The target was RNAse III from Eurotiales, possibly a single domain of it: MTITSTLEDGRIQAVEGIIGYRFVDETLLREALQAAGYSYPIDGNKNLALVGDAALRLVLVSDGYKRHVFKGREEISERGMINNVLSATGSNANLAQVGFQNGLDRFIYTNPSQAGVVSKGVMATTIEAILGAVYMDSNSDIRIVREVAAVLGLSWPDLPN

The starting design was a 63-residue minibinder: SRYIRRFSDEELDARARDAEALASGRIAGREAEEARARLRSFARAASPEEDDEFLLRLVRLRQ

Folding the sequences together gives this model.
């Protein structure tokens, strides 16, 4: 095993530690860390990001539903509250902030023309792709996606586990 | 402005143990939160050389 391939294995294992999830199929996480334009296929992690966007939205909406049902009353705009959380927590700005705060930028493969700079857009897409990879690797277990999202800081602030 | 090594061999070993324990789910609750905080602090402060040393230790630990 070469030094370069060992370091790539190490990058995968470090990200698993950061997100608190150990992949059965590590190729999913390798794909999630490849920004569009890095290599072939040119779209990189965008397909996993579509999966992750949907999974995160489901986590946020379903947790919001449970929160309202258990409180039982008088919330004048339950859909408004859920939509506000969905817009804020799932926004590209928040996803990017979460990714940088977790130190994930150093593990993302980007197009060399970007001189190693990870843009907010690339970071946001990568966070979604990581969640998509977790969803796929866990056999579509949304509860595991919720746990990983919570570790990253992407959950409803006051929902009990 | 010389580049200064910030982490001892013992600290790099400890960060690798933190990452492995978190990934495997061997630690939980407050212990896991503290380990994540240490990893995040390490990720912000480590040089590229220290990061490589950490990654190699992590791979070896998992073997």
């Amino acid at each position: 095993m070469t030094i370069t391939s060992t370091l790539e294995d190490g990058r995968i294992q470090a990200v698993e530690g950061i997100i608190g999830y150990r992949f059965v199929d590590e190729t999913l996480l390798r794909e999630a860390l490849q920004a569009a334009g890095y290599s072939y296929p040119i779209d990189g992690n965008k397909n996993l990001a579509l999966v992750g966007d949907a999974a995160l939205r489901l986590v946020l909406v379903s947790d919001g539903y449970k929160r309202h049902v258990f409180k039982g009353r008088e919330e004048i705009s339950e859909r408004g509250m859920i939509n506000n959380v969905l817009s804020a927590t799932g926004s590209n700005a928040n996803l990017a902030q979460v990714g940088f705060q977790n130190g994930l930028d150093r593990f993302i493969y980007t197009n060399p023309s970007q001189a190693g700079v990870v843009s907010k857009g690339v970071m946001a897409t990568t966070i979604e792709a990581i969640l998509g990879a977790v969803y796929m690797d866990s056999n579509s277990d949304i509860r595991i996606v919720r746990e990983v999202a919570a570790v990253l800081g992407l959950s409803w602030p006051d929902l009990p586990n | 402005s010389r580049y200064i090594r910030r982490f001892s061999d013992e600290e790099l070993d400890a960060r690798a143990r933190d990452a492995e324990a978190l990934a495997s789910g061997r630690i939980a609750g407050r212990e896991a939160e503290e380990a994540r905080a240490r990893l995040r602090s390490f990720a912000r402060a480590a040089s590229p050389e220290e990061d490589d040393e950490f990654l190699l230790r992590l791979v070896r630990l998992r073997q």

The site was mostly helical. The binder's first helix lay against target E16, G17 and R22, and its second reached target N102, R106 and V151. Its third ran along the target from T6 to A14, with salt bridges to target E16, E26 and R106.

All structures and outcomes here were computed rather than measured. Each candidate was compared with the reference, the best design up to that point.

## Candidate 1: position 54

The first mutation was F to Q at position 54, in the third helix, where the phenylalanine rested on target A14. The result was a large predicted loss. No reliable bound structure emerged, but a polar amide was probably a poor substitute for an aromatic ring over alanine's methyl group.

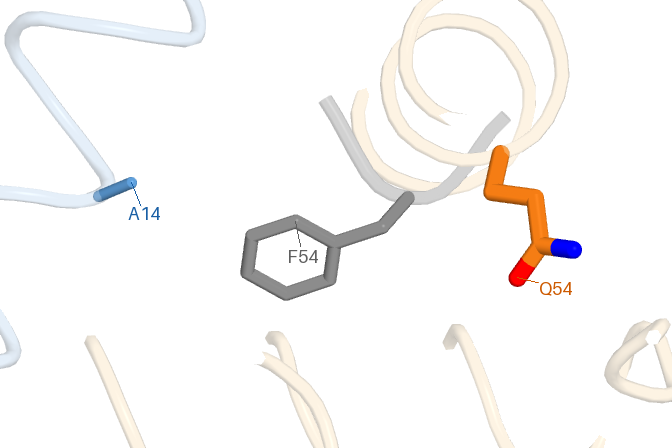
F to Q at position 54, overlaid on the reference pose near target A14, with the old side chain gray, the new one orange and the target blue. In every panel, a dashed line is a polar contact in that particular model; the discussion ignores those that don't recur across predictions.

## Candidate 2: positions 22 and 40

This candidate combined L to V at position 22 with R to H at position 40. Binder L22 touched target G17, while binder R40 hydrogen-bonded to target N102 and the backbone of target V151. The pair was strongly disfavored by the calculation, and the binder's placement became uncertain. Both replacements had less reach, but their effects could not be separated.

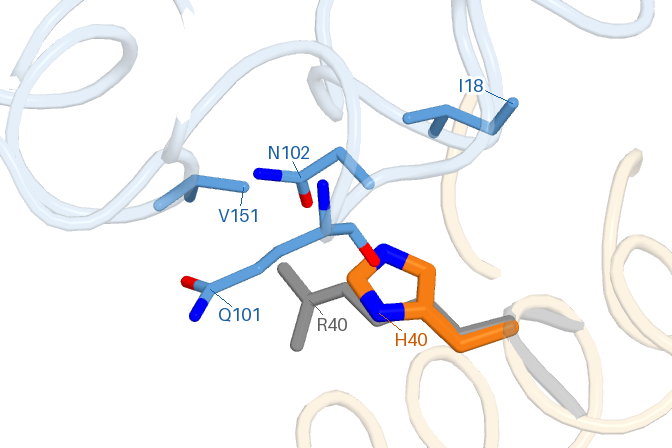
R to H at position 40, overlaid on the reference pose near target I18, Q101, N102 and V151.

## Candidate 3: position 23

Next came A to Y at position 23, in the first helix. The alanine sat against target E16 and shared a backbone hydrogen bond with target R22. A large predicted loss followed, with no dependable pose. Where two backbones came so close, there may have been too little room for a ring.

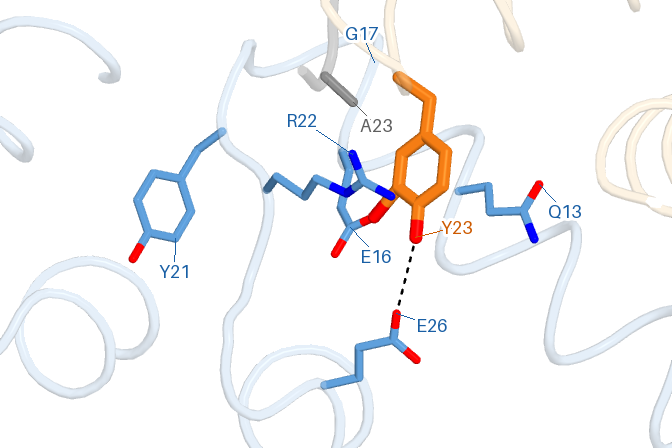
A to Y at position 23, near target E16, G17, Y21 and R22.

## Candidate 4: position 56

The mutation L to D at position 56 replaced a third-helix leucine lying on target T6 and L7. It was heavily disfavored by the calculation, which could not place the binder convincingly. Aspartate likely removed hydrophobic contact while putting a charge where water was hard to reach.

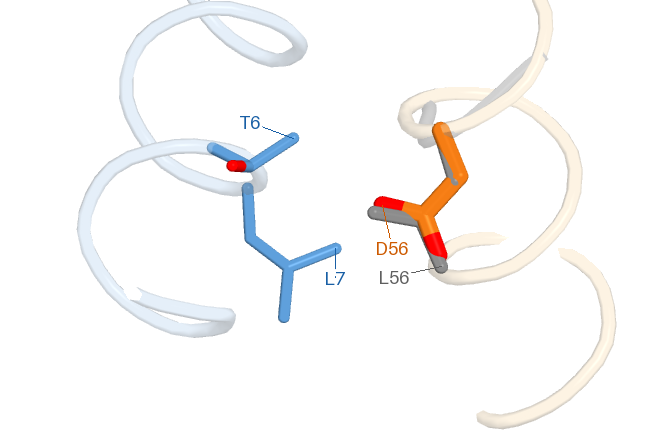
L to D at position 56, overlaid on the reference pose near target T6 and L7.

## Candidate 5: position 45

In the second helix, A to K at position 45 changed a residue with no consistent target contact. This brought a predicted gain, and the candidate became the reference. The lysine made no lasting contact either, so the contacts did not explain the result.

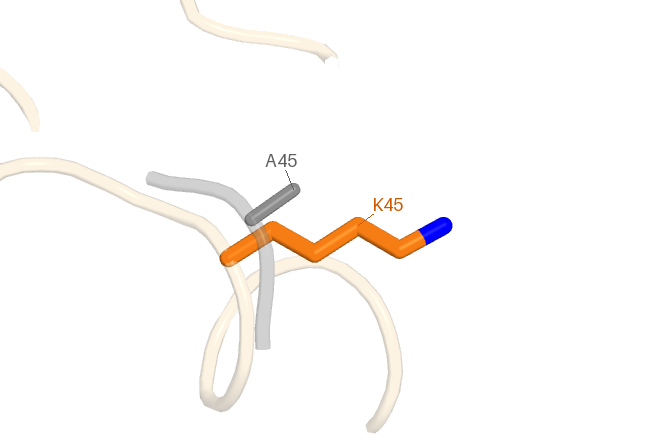
A to K at position 45, with no target residue close enough to draw.

## Candidate 6: positions 32 and 59

Here A to S at position 32 accompanied V to A at position 59. Binder A32 had no regular partner on the target, whereas binder V59 touched target T6 and D9. Together they produced a large predicted loss. The serine gained no contact, and the new alanine kept only target T6. Reduced packing was a plausible cause, though this pair alone could not establish it.

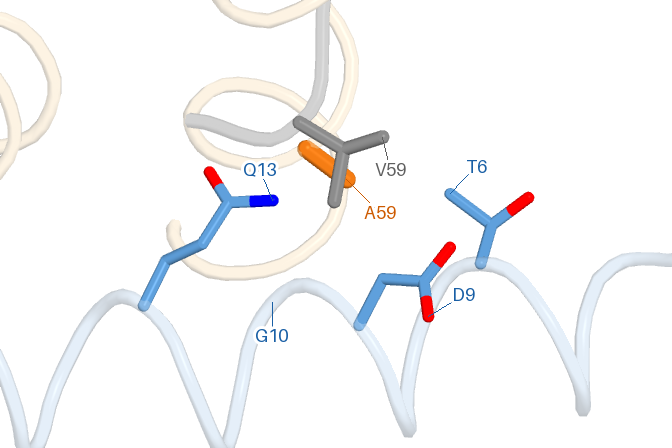
V to A at position 59, near target T6, D9, G10 and Q13.

## Candidate 7: position 23

The mutation A to L at position 23 again replaced the alanine beside target E16 and R22. Leucine was strongly disfavored by the calculation and left the pose unresolved. With both an aromatic and an aliphatic replacement faring poorly, size seemed the likeliest problem.

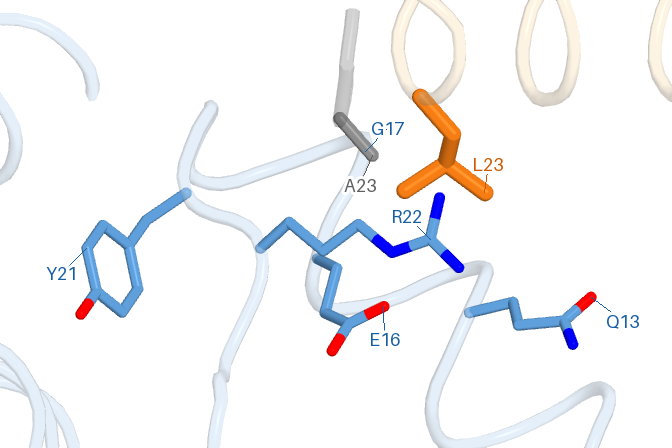
A to L at position 23, near target E16, G17, Y21 and R22.

## Candidate 8: position 59

This time V to A at position 59 came alone, changing the side chain that met target T6 and D9. The predicted loss was again large, and no trustworthy pose was found. This mutation was therefore damaging even without the serine at position 32, probably because valine's two methyl groups supplied packing that alanine could not.

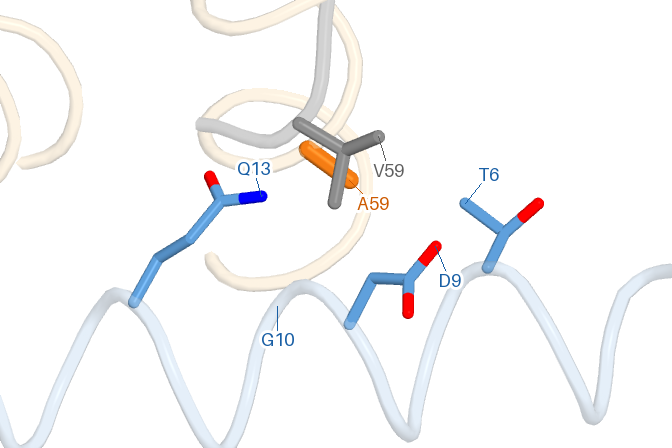
V to A at position 59, beside target T6, D9, G10 and Q13.

## Candidate 9: position 42

In the second helix, F to Q at position 42 altered a residue whose backbone hydrogen-bonded to target R106. The prediction was essentially unchanged, so the reference stayed. The glutamine had no stable target contact, binder A43 lost its backbone bond to target R106, and binder L39 lost touch with target G17 and I18. Those contacts apparently added little in this design.

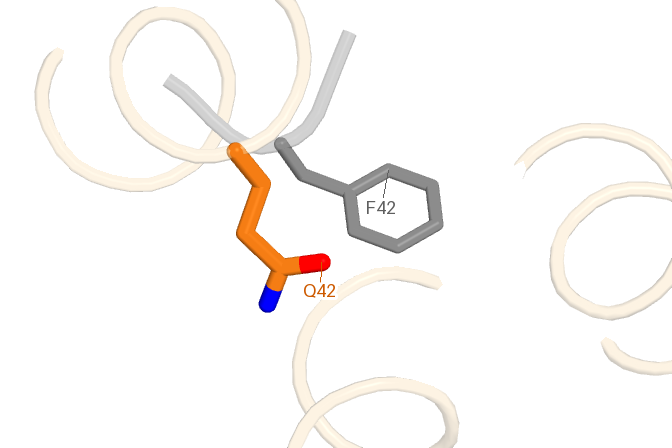
F to Q at position 42, with no target residue close enough to draw.

## Candidate 10: position 55

The mutation L to I at position 55 exchanged isomers in the third helix, where leucine nestled against target L7, G10 and R11. It caused a large predicted loss and left no credible bound arrangement. Shape was the likely reason: isoleucine branches nearer the backbone and may have fitted poorly over the shallow surface at the target's glycine.

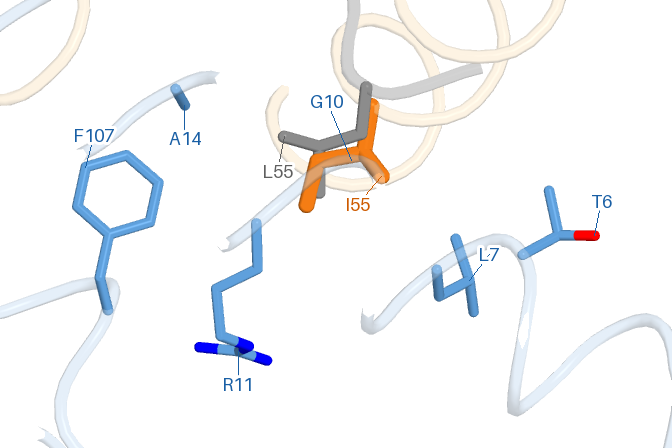
L to I at position 55, near target L7, G10, R11 and F107.

## Candidate 11: positions 28 and 43

This candidate paired A to E at position 28 with A to I at position 43. Binder A28, in a loop, had no persistent target contact. Binder A43 touched target G103 and hydrogen-bonded through its backbone to target R106.

The pair was favored by the calculation, and both mutations joined K45 in the reference. The isoleucine kept the alanine's contacts and added packing against target I18, R106 and F107, while the glutamate found no partner. Filling a hydrophobic patch was a plausible explanation, although neither mutation was tested alone.

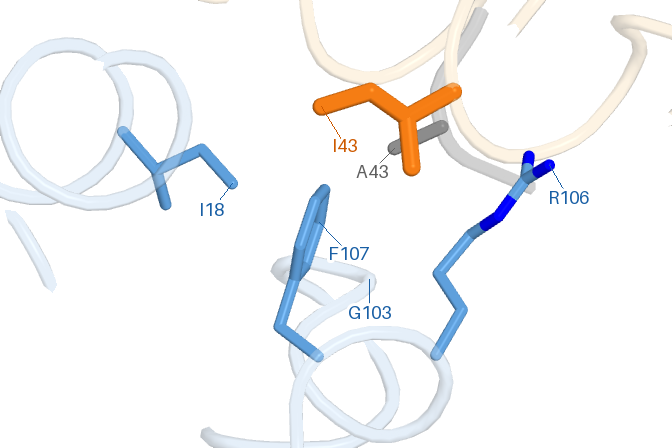
A to I at position 43, near target I18, G103, R106 and F107.

## Candidate 12: position 62

Near the binder's C terminus came R to L at position 62. The arginine formed salt bridges with target E16 and E26 and lay against target Q13 and the like-charged R22. The change was sharply disfavored by the calculation, with no well-defined pose. Losing the salt bridges probably outweighed any relief from repulsion.

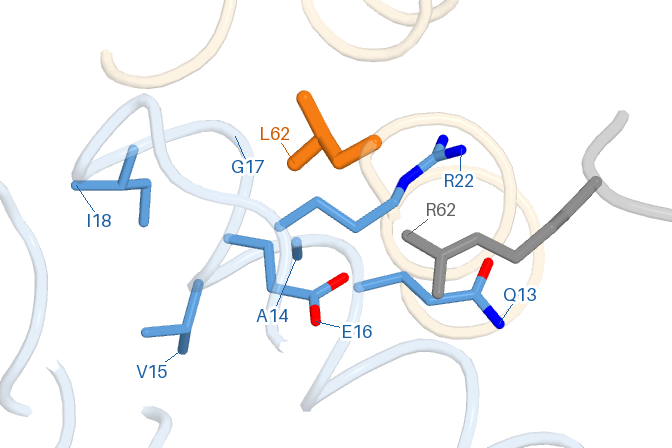
R to L at position 62, overlaid on the reference pose near target Q13, E16 and R22.

## Candidate 13: position 39

The mutation L to M at position 39 replaced a second-helix leucine touching target G17 and I18. The prediction barely moved, and leucine was retained. The more flexible methionine held no consistent contact, again suggesting that this packing was dispensable.

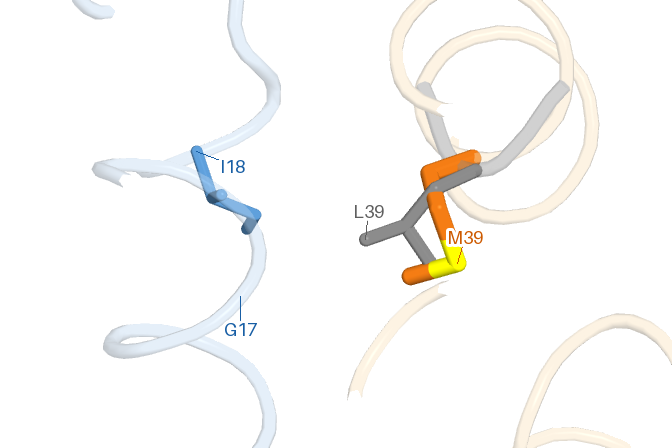
L to M at position 39, near target G17 and I18.

## Candidate 14: position 40

With R to Q at position 40, a neutral amide replaced the arginine that leaned on target N102 and hydrogen-bonded to it and to the target V151 backbone. There was no clear predicted gain or loss, and the reference stood. Glutamine kept only the bond to target N102, so arginine's charge and longer reach appeared unnecessary.

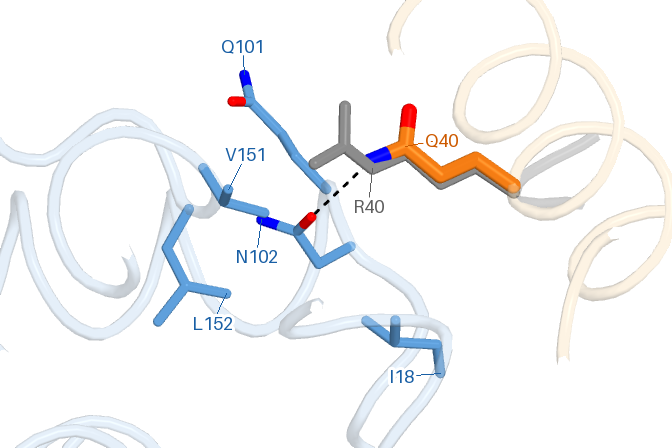
R to Q at position 40, near target I18, N102, V151 and L152.

## Candidate 15: position 51

In the third helix, D to I at position 51 replaced an aspartate that lay against target R106 and formed a salt bridge with it. A predicted gain made this candidate the reference. Isoleucine still packed against target R106, which gained a hydrogen bond to the backbone of binder A46. Exposed salt bridges often contribute little because water competes for both charges, so nonpolar packing and the new bond may have been worth more.

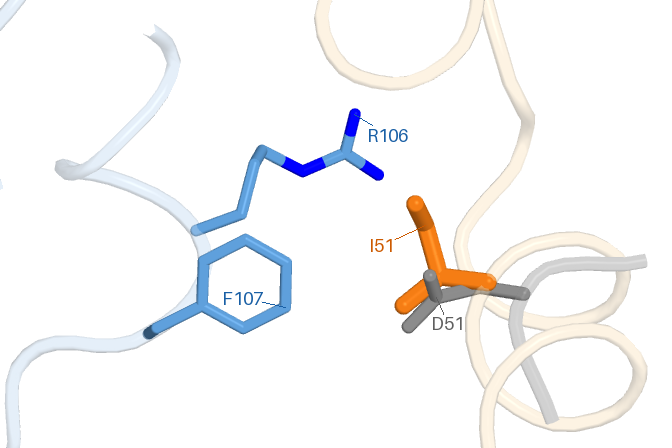
D to I at position 51, near target R106 and F107.

## Candidate 16: position 40

The mutation R to Q at position 40 was repeated in the updated reference, where the arginine still engaged target N102 and V151. The calculation was again indifferent, and arginine stayed. Glutamine both touched and hydrogen-bonded to target N102, which seemed sufficient without the bond to target V151.

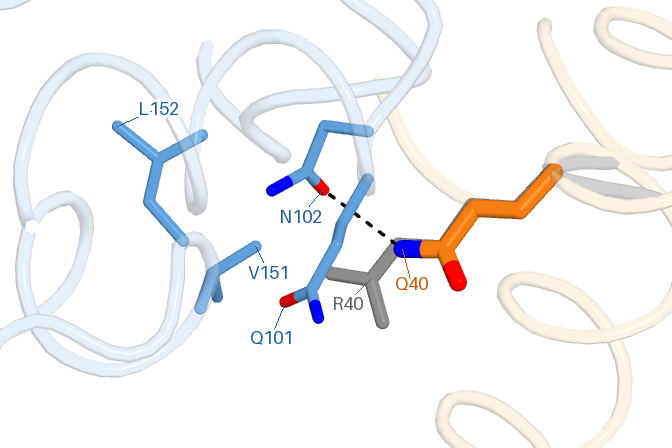
R to Q at position 40, near target Q101, N102, V151 and L152.

## The resulting design

Candidate 15 was the best overall: SRYIRRFSDEELDARARDAEALASGRIEGREAEEARARLRSFIRKASPEEIDEFLLRLVRLRQ

It carried A to E at position 28, A to I at position 43, A to K at position 45 and D to I at position 51. Together these gave a large predicted gain over the start, with a confidently modelled interface.

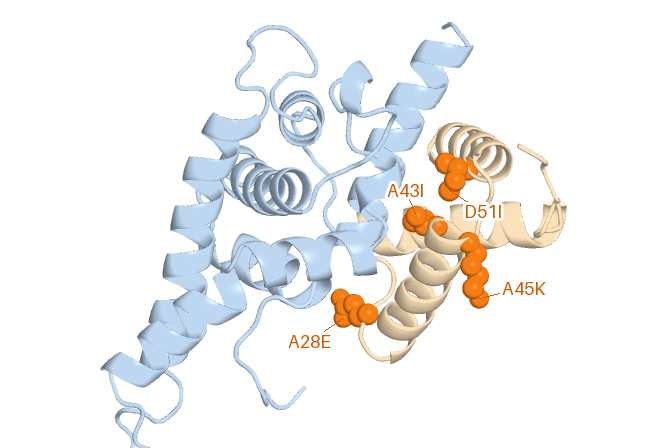
The final complex, with the target pale blue, the binder pale orange and the side chains that differ from the start as orange spheres.

Against this target, the predictions favored a hydrophobic face on the binder's third helix, with F54, L55, L56 and V59 covering the target from T6 to A14. They also favored a small residue at binder position 23 and a positive charge at position 62, facing target E16 and E26. Around target R106 they preferred isoleucine at binder position 51 and probably at 43, whose mutation was only tested alongside that at 28. Lysine at binder position 45 was favored for no evident reason, while position 39 tolerated methionine and positions 40 and 42 tolerated glutamine.

The changes to avoid in the binder, according to the predictions, were added bulk at 23, a polar or charged residue at 54 or 56, altered branching at 55, a smaller side chain at 59, loss of the charge at 62, and the combination of valine at 22 with histidine at 40.